# Mutational analysis of a minibinder against an HPt domain-containing protein

The target was an HPt domain-containing protein from unclassified Bacteroidota.

Target sequence: MINLNYLKVNTDNDVTMITALLEMYKSQIQVQKLGLQKAFDEKNWGELGEVAHKAKNSFQIVGMQDEANNLQQLEILCQKEQDIHLYKDFLDRFIVACDNSVKEIEDGIDLS

Starting binder sequence: MTAEELKEEMREILEELEEYEDDNPEARKVVEVIRSELRAGTDNIRKLRLLLAFFRNAKEAIEQ

Computed backbone of the complex, before any changes:
Amino acid sequence: MINLNYLKVNTDNDVTMITALLEMYKSQIQVQKLGLQKAFDEKNWGELGEVAHKAKNSFQIVGMQDEANNLQQLEILCQKEQDIHLYKDFLDRFIVACDNSVKEIEDGIDLS
Amino acid sequence: MTAEELKEEMREILEELEEYEDDNPEARKVVEVIRSELRAGTDNIRKLRLLLAFFRNAKEAIEQ
Repeated sequence: MINLNYLKVNTDNDVTMITALLEMYKSQIQVQKLGLQKAFDEKNWGELGEVAHKAKNSFQIVGMQDEANNLQQLEILCQKEQDIHLYKDFLDRFIVACDNSVKEIEDGIDLS
Repeated sequence: MTAEELKEEMREILEELEEYEDDNPEARKVVEVIRSELRAGTDNIRKLRLLLAFFRNAKEAIEQ
């Protein structure tokens, strides 16, 4: 879930700016969603970790800290090539988080 | 960093992304947001730091 209080506090409640930033986030996270899926399908664990790092930053920026932590864990596991059998679970959670966050933005976020 | 140092980085990102503006719709969106923020002229460090994090992330994605 996008953290609206985090965005409001850090932008001094600038609704026009928050709206623009969320549109930028939406575009970036869709690219990262496809990139993470592709890296996983190709078993490219190095690339999987690199995309996880970028997606972590995207989630941090919108205050989705729990989802950012999930991707940080995936990034660390990819660096060590550990627990590869869990990578699909990390990917599935990431895709759900992406889709839910985009739906929140498209359904209209209450910035009041 | 000071508010002016943060704005200077915003200007640097703006200059780098302007070369993509004509051919990349994402670059156009980012460029317009940076221009709008620089026109507003805020000295709010927390806001400037958040905006720069967005702009840096966007620049990295556009240049790849």

Each effect reported here was judged from a computed model of the interface, so neither structures nor outcomes were measured.

## 1. Position 46

Mutating binder R to T at position 46 left predicted binding essentially unchanged. On helix 3, arginine had grazed target V9 and N10, while threonine rested against N10. The starting design remained the current lead.

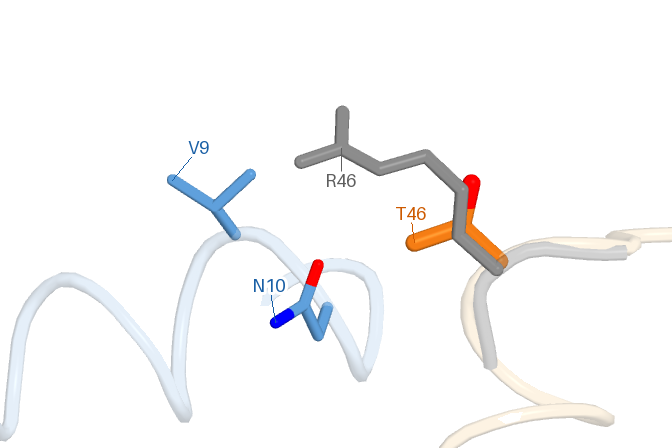
R (gray) to T (orange) at position 46, beside target V9 and N10 (blue). Here and below, any dashes link polar atoms that lie close in one sampled model; a bond that most other predictions lack is treated as absent in the text.

## 2. Positions 46, 57 and 58

With R to A at position 46, N to E at 57 and A to Q at 58, predicted binding was about the same. Binder E57 kept asparagine's hydrogen bond to target S58, and the bond to target Q28 passed to binder Q58, suggesting an exchange of similar interactions.

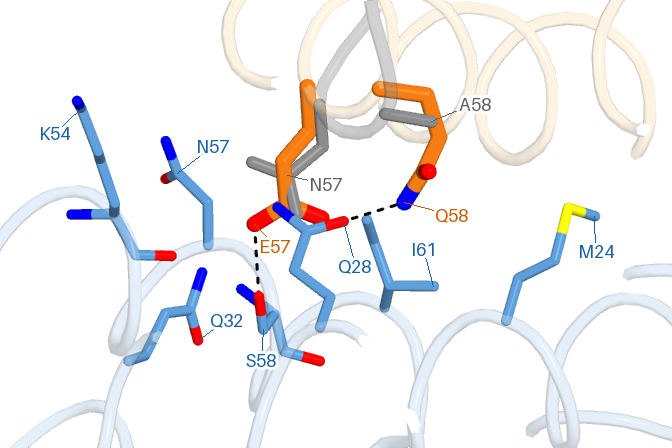
N to E at 57 and A to Q at 58, near target Q28 and S58.

## 3. Positions 29 and 50

Combining K to T at position 29 with L to Q at 50 made little difference to predicted binding. In a shifted pose, threonine met target A20 and M24, and glutamine hydrogen-bonded to target Y6. Losing binder K47's salt bridge to target D14 may have offset these gains.

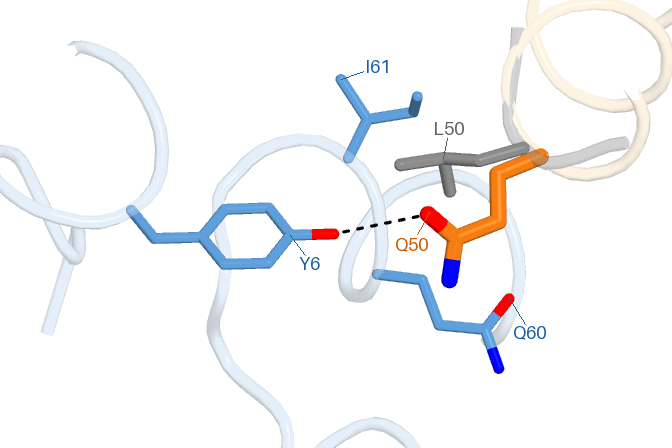
L to Q at 50 near target Y6, with the old binder overlaid on the new pose.

## 4. Positions 44, 51 and 54

N to Y at position 44, L to M at 51 and F to L at 54 together reduced predicted binding. This candidate could not be placed reliably on the target. Binder L51 and F54 had covered target M17, L21, M24 and I61, so disturbed hydrophobic packing was a plausible cause.

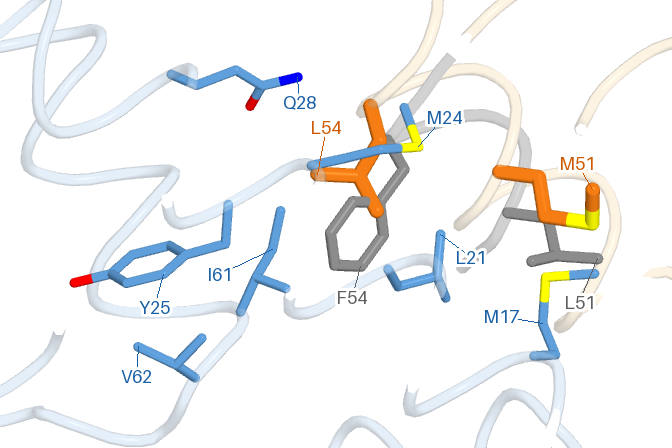
F to L at 54 and L to M at 51, near target M17, L21 and M24.

## 5. Position 57

N to Y at position 57 greatly improved predicted binding. The binder's asparagine had hydrogen-bonded to target Q28 and S58 and lain against I61. Tyrosine kept the S58 bond while contacting M24, Q28 and I61, its ring and hydroxyl apparently suiting this partly nonpolar, partly polar patch. This candidate became the current lead.

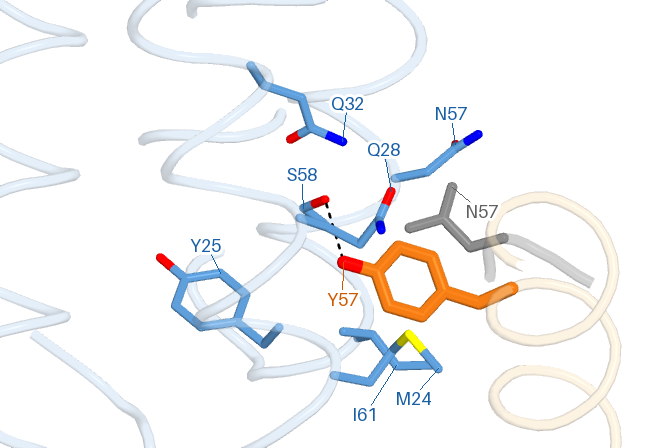
N to Y at 57, among target M24, Q28, S58 and I61.

## 6. Positions 26, 44 and 53

After E to D at position 26, N to A at 44 and A to S at 53, predicted binding was reduced. These positions made marginal contact at most, before or after. The pose shifted, moving binder L50 from target M17 toward L7 and L21, but the contacts offered no clear cause.

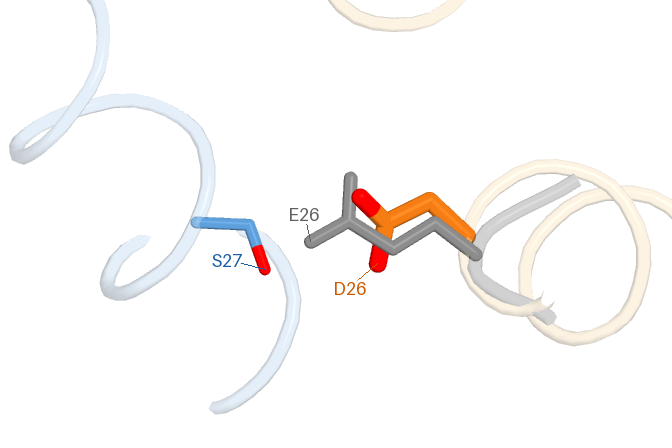
E to D at 26 near target S27, with the old binder overlaid on the new pose.

## 7. Positions 46 and 50

Pairing R to Q at position 46 with L to F at 50 improved predicted binding. Glutamine hydrogen-bonded to target N10, which arginine had only brushed. Leucine had contacted target N10, T11 and M17; the larger phenylalanine left M17 but added Y6, L21 and I61, perhaps filling the space better. Either mutation could have been responsible, and both were carried forward.

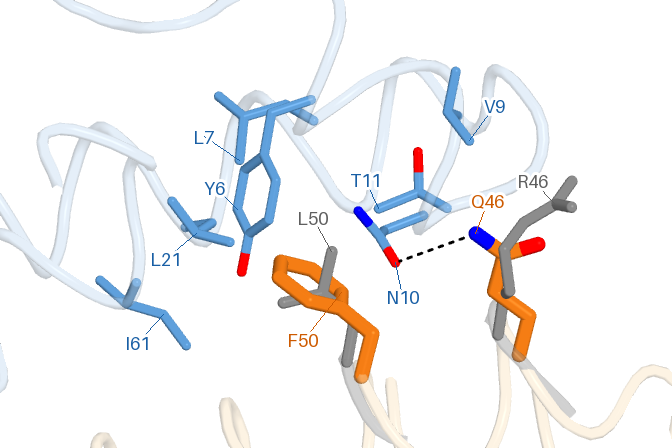
L to F at 50 and R to Q at 46, near target Y6, N10 and L21.

## 8. Position 26

On its own, E to L at position 26 sharply reduced predicted binding. Both side chains lay against target M24 from helix 2. Elsewhere, binder F55 left target M17, and binder Q64 lost its hydrogen bond to target Q28. The effect may have been indirect, since local contacts did not explain it.

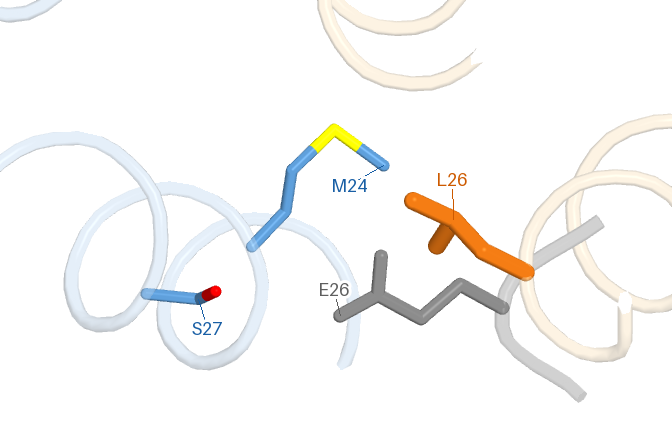
E to L at 26, beside target M24 and S27.

## 9. Positions 46, 47 and 57

A candidate with Q to A at position 46, K to H at 47 and Y to G at 57 showed greatly reduced predicted binding. The hydrogen bond to target N10, the salt bridge to target D14 and tyrosine's broad packing all disappeared. Glycine can also destabilize a helix, but these effects could not be separated.

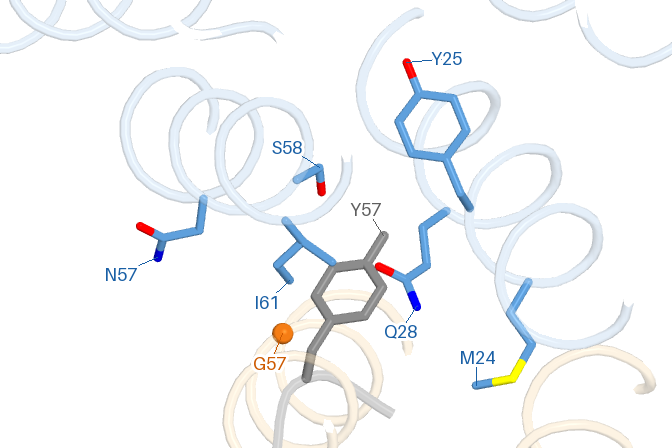
Y to G at 57, near target Q28, S58 and I61.

## 10. Positions 44, 46 and 55

N to R at position 44, Q to T at 46 and F to W at 55 strongly reduced predicted binding. Arginine, in a binder loop, formed a salt bridge with target D12. However, threonine lacked glutamine's bond to target N10 and tryptophan lacked phenylalanine's contact with target M17, losses that may have outweighed the bridge.

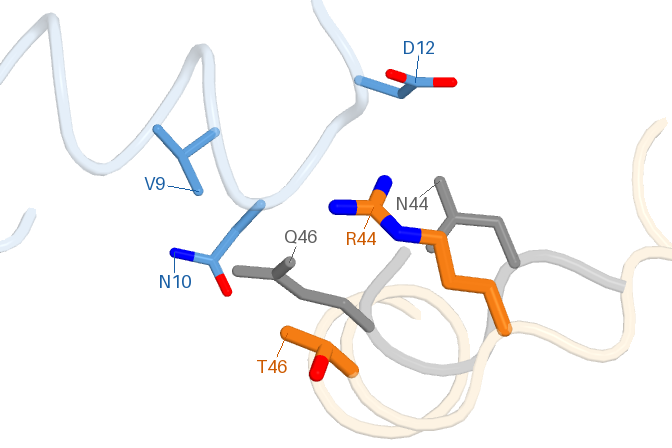
Q to T at 46 and N to R at 44, near target N10 and D12.

## 11. Positions 26, 51 and 57

With E to K at position 26, L to K at 51 and Y to N at 57, predicted binding held roughly steady. Binder K26 added a hydrogen bond to target S27, and binder K51 preserved contact with target M17. Asparagine covered less surface than tyrosine but hydrogen-bonded to target Q28, so new polar contacts possibly compensated.

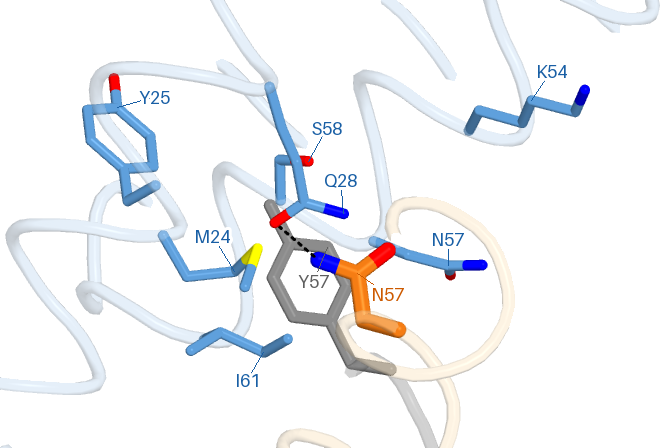
Y to N at 57, near target Q28 and I61.

## 12. Positions 29, 40 and 47

K to R at position 29, A to S at 40 and K to R at 47 improved predicted binding. Binder R47 kept the salt bridge to target D14 and bonded to the backbone of target T11, consistent with arginine's multiple hydrogen-bond donors. Binder R29 traded a salt bridge with target E23 for packing against A20 and E23, while position 40 stayed outside the interface. All three entered the current lead, their separate contributions unresolved.

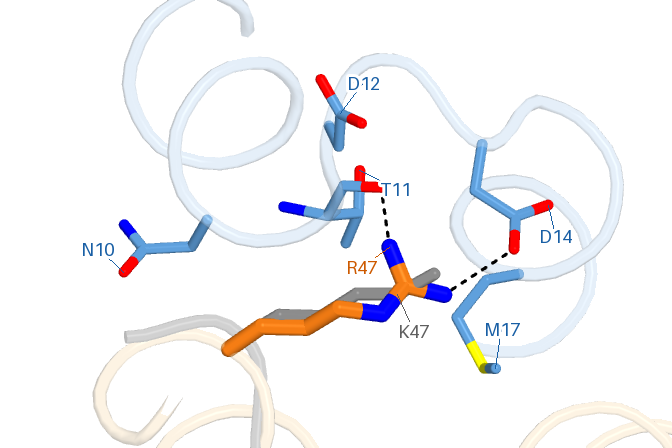
K to R at 47, beside target T11 and D14.

## 13. Positions 29, 51 and 64

Following R to F at position 29, L to I at 51 and Q to A at 64, predicted binding was greatly reduced. Isoleucine still met target M17, but phenylalanine retained only target A20, and alanine could not replace glutamine's hydrogen bond to target Q28. These polar target residues, E23 and Q28, may have needed their former partners.

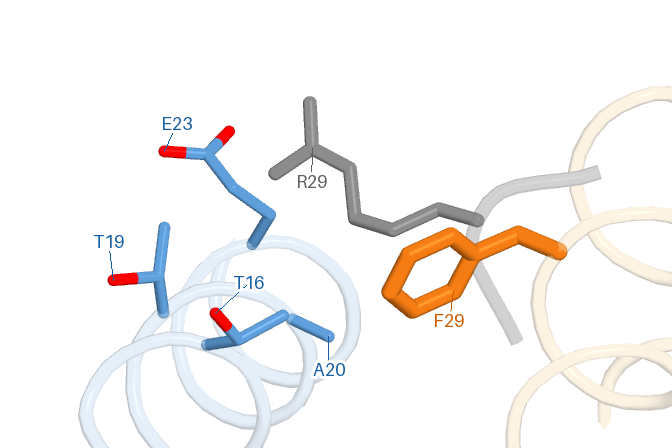
R to F at 29, near target A20 and E23.

## 14. Positions 37 and 62

E to Y at position 37 with I to V at 62 reduced predicted binding substantially. Position 37 only skimmed target M17 either way, while the shorter valine lost contact with target M24. Binder R47 also abandoned its bonds to target T11 and D14 for D12. Either loss might have contributed.

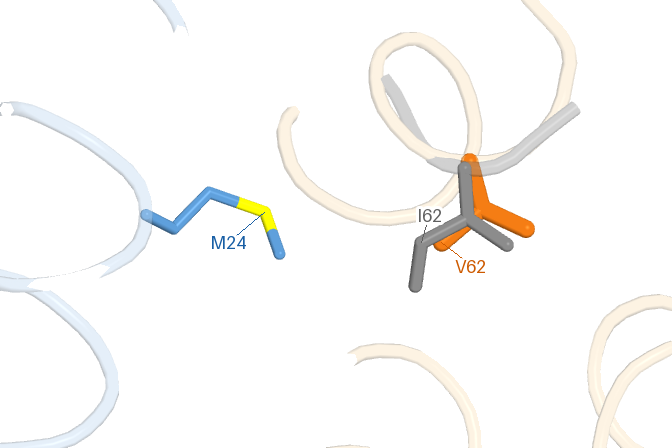
I to V at 62, near target M24.

## 15. Positions 26 and 57

E to F at position 26 and Y to N at 57 left predicted binding nearly unchanged. The binder's asparagine hydrogen-bonded to target N57, replacing tyrosine's wider contacts. Phenylalanine lost glutamate's bond to target S27 but covered target M24 and Q28, perhaps partly standing in for the missing ring.

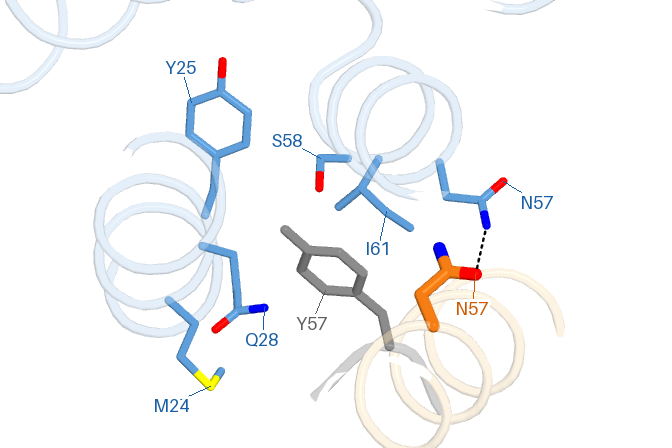
Y to N at binder position 57, near target Q28 and N57.

## 16. Positions 51, 57 and 61

Together, L to Q at position 51, Y to L at 57 and A to Y at 61 sharply reduced predicted binding. Glutamine largely withdrew from target M17, and leucine lacked a hydroxyl for bonding to target S58. Binder Y61 added contact with target S27, apparently too little to compensate.

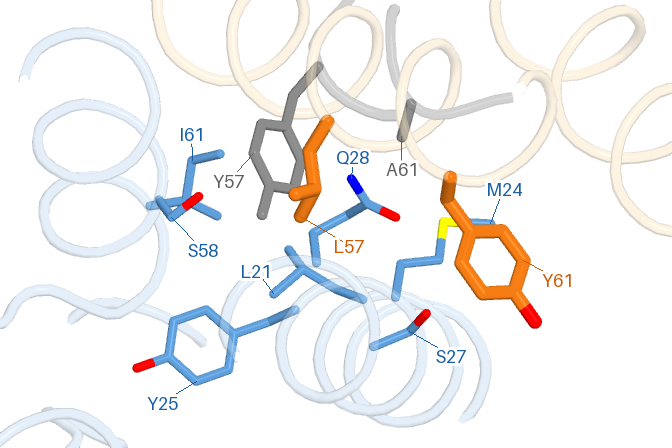
Y to L at 57 and A to Y at 61, near target M24, Q28 and S58.

## 17. Position 57

Y to T at position 57 reduced predicted binding. Threonine still touched target Q28, S58 and I61, but lost the M24 contact and the S58 hydrogen bond. It was probably too short to span the patch as tyrosine had.

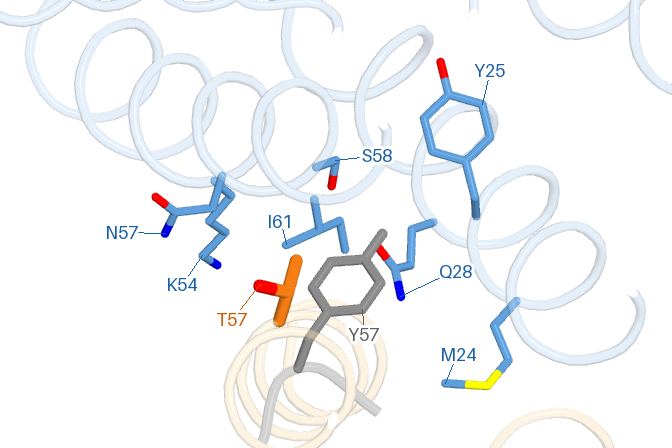
Y to T at 57, near target M24, Q28 and S58.

## 18. Position 58

With A to M at position 58, predicted binding was reduced. Methionine kept alanine's contact with target M24 and added Q28, but binder E26, R29 and F54 lost contact with target M24, A20 and M17, respectively. The extra bulk may have unsettled the surrounding fit.

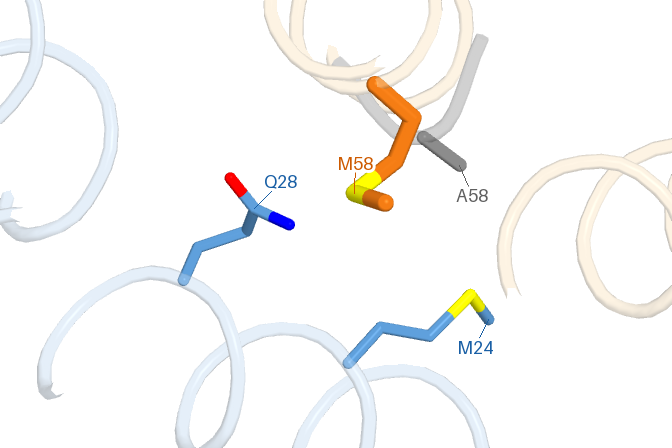
A to M at 58, beside target M24 and Q28.

## Final design and predicted preferences

Candidate 12 was the best overall, with greatly improved predicted binding over the start. It carried the new binder residues R29, S40, Q46, R47, F50 and Y57.

Final binder sequence: MTAEELKEEMREILEELEEYEDDNPEARRVVEVIRSELRSGTDNIQRLRFLLAFFRYAKEAIEQ

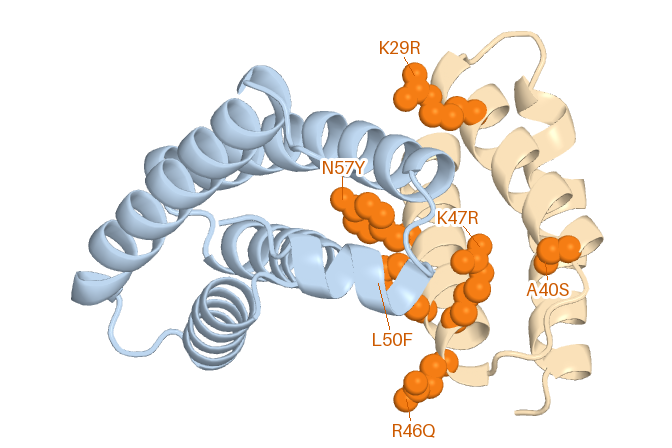
The final complex, with the target pale blue, the binder pale orange and mutated side chains as orange spheres.

The predictions favored an interface carried mainly by binder helix 3. Aromatic F50, F54 and F55, supported by V33 and L51, covered the hydrophobic target surface around Y6, M17, L21 and M24. Small A58 and A61 and the longer I62 also met target M24. Tyrosine at binder position 57, combining packing with a hydrogen bond to target S58, gave the only gain isolated to one mutation, although asparagine was tolerated in combinations that also changed position 26.

Around this core, the predictions favored long polar binder side chains: Q46 near target N10, R47 at target T11 and D14, R29 at target E23, and Q64 at target Q28. They disfavored leucine at binder position 26, threonine at 57 and methionine at 58. Less certainly, because other mutations accompanied them, they also disfavored glycine or leucine at 57, tryptophan at 55, and smaller side chains at 54, 62 or 64.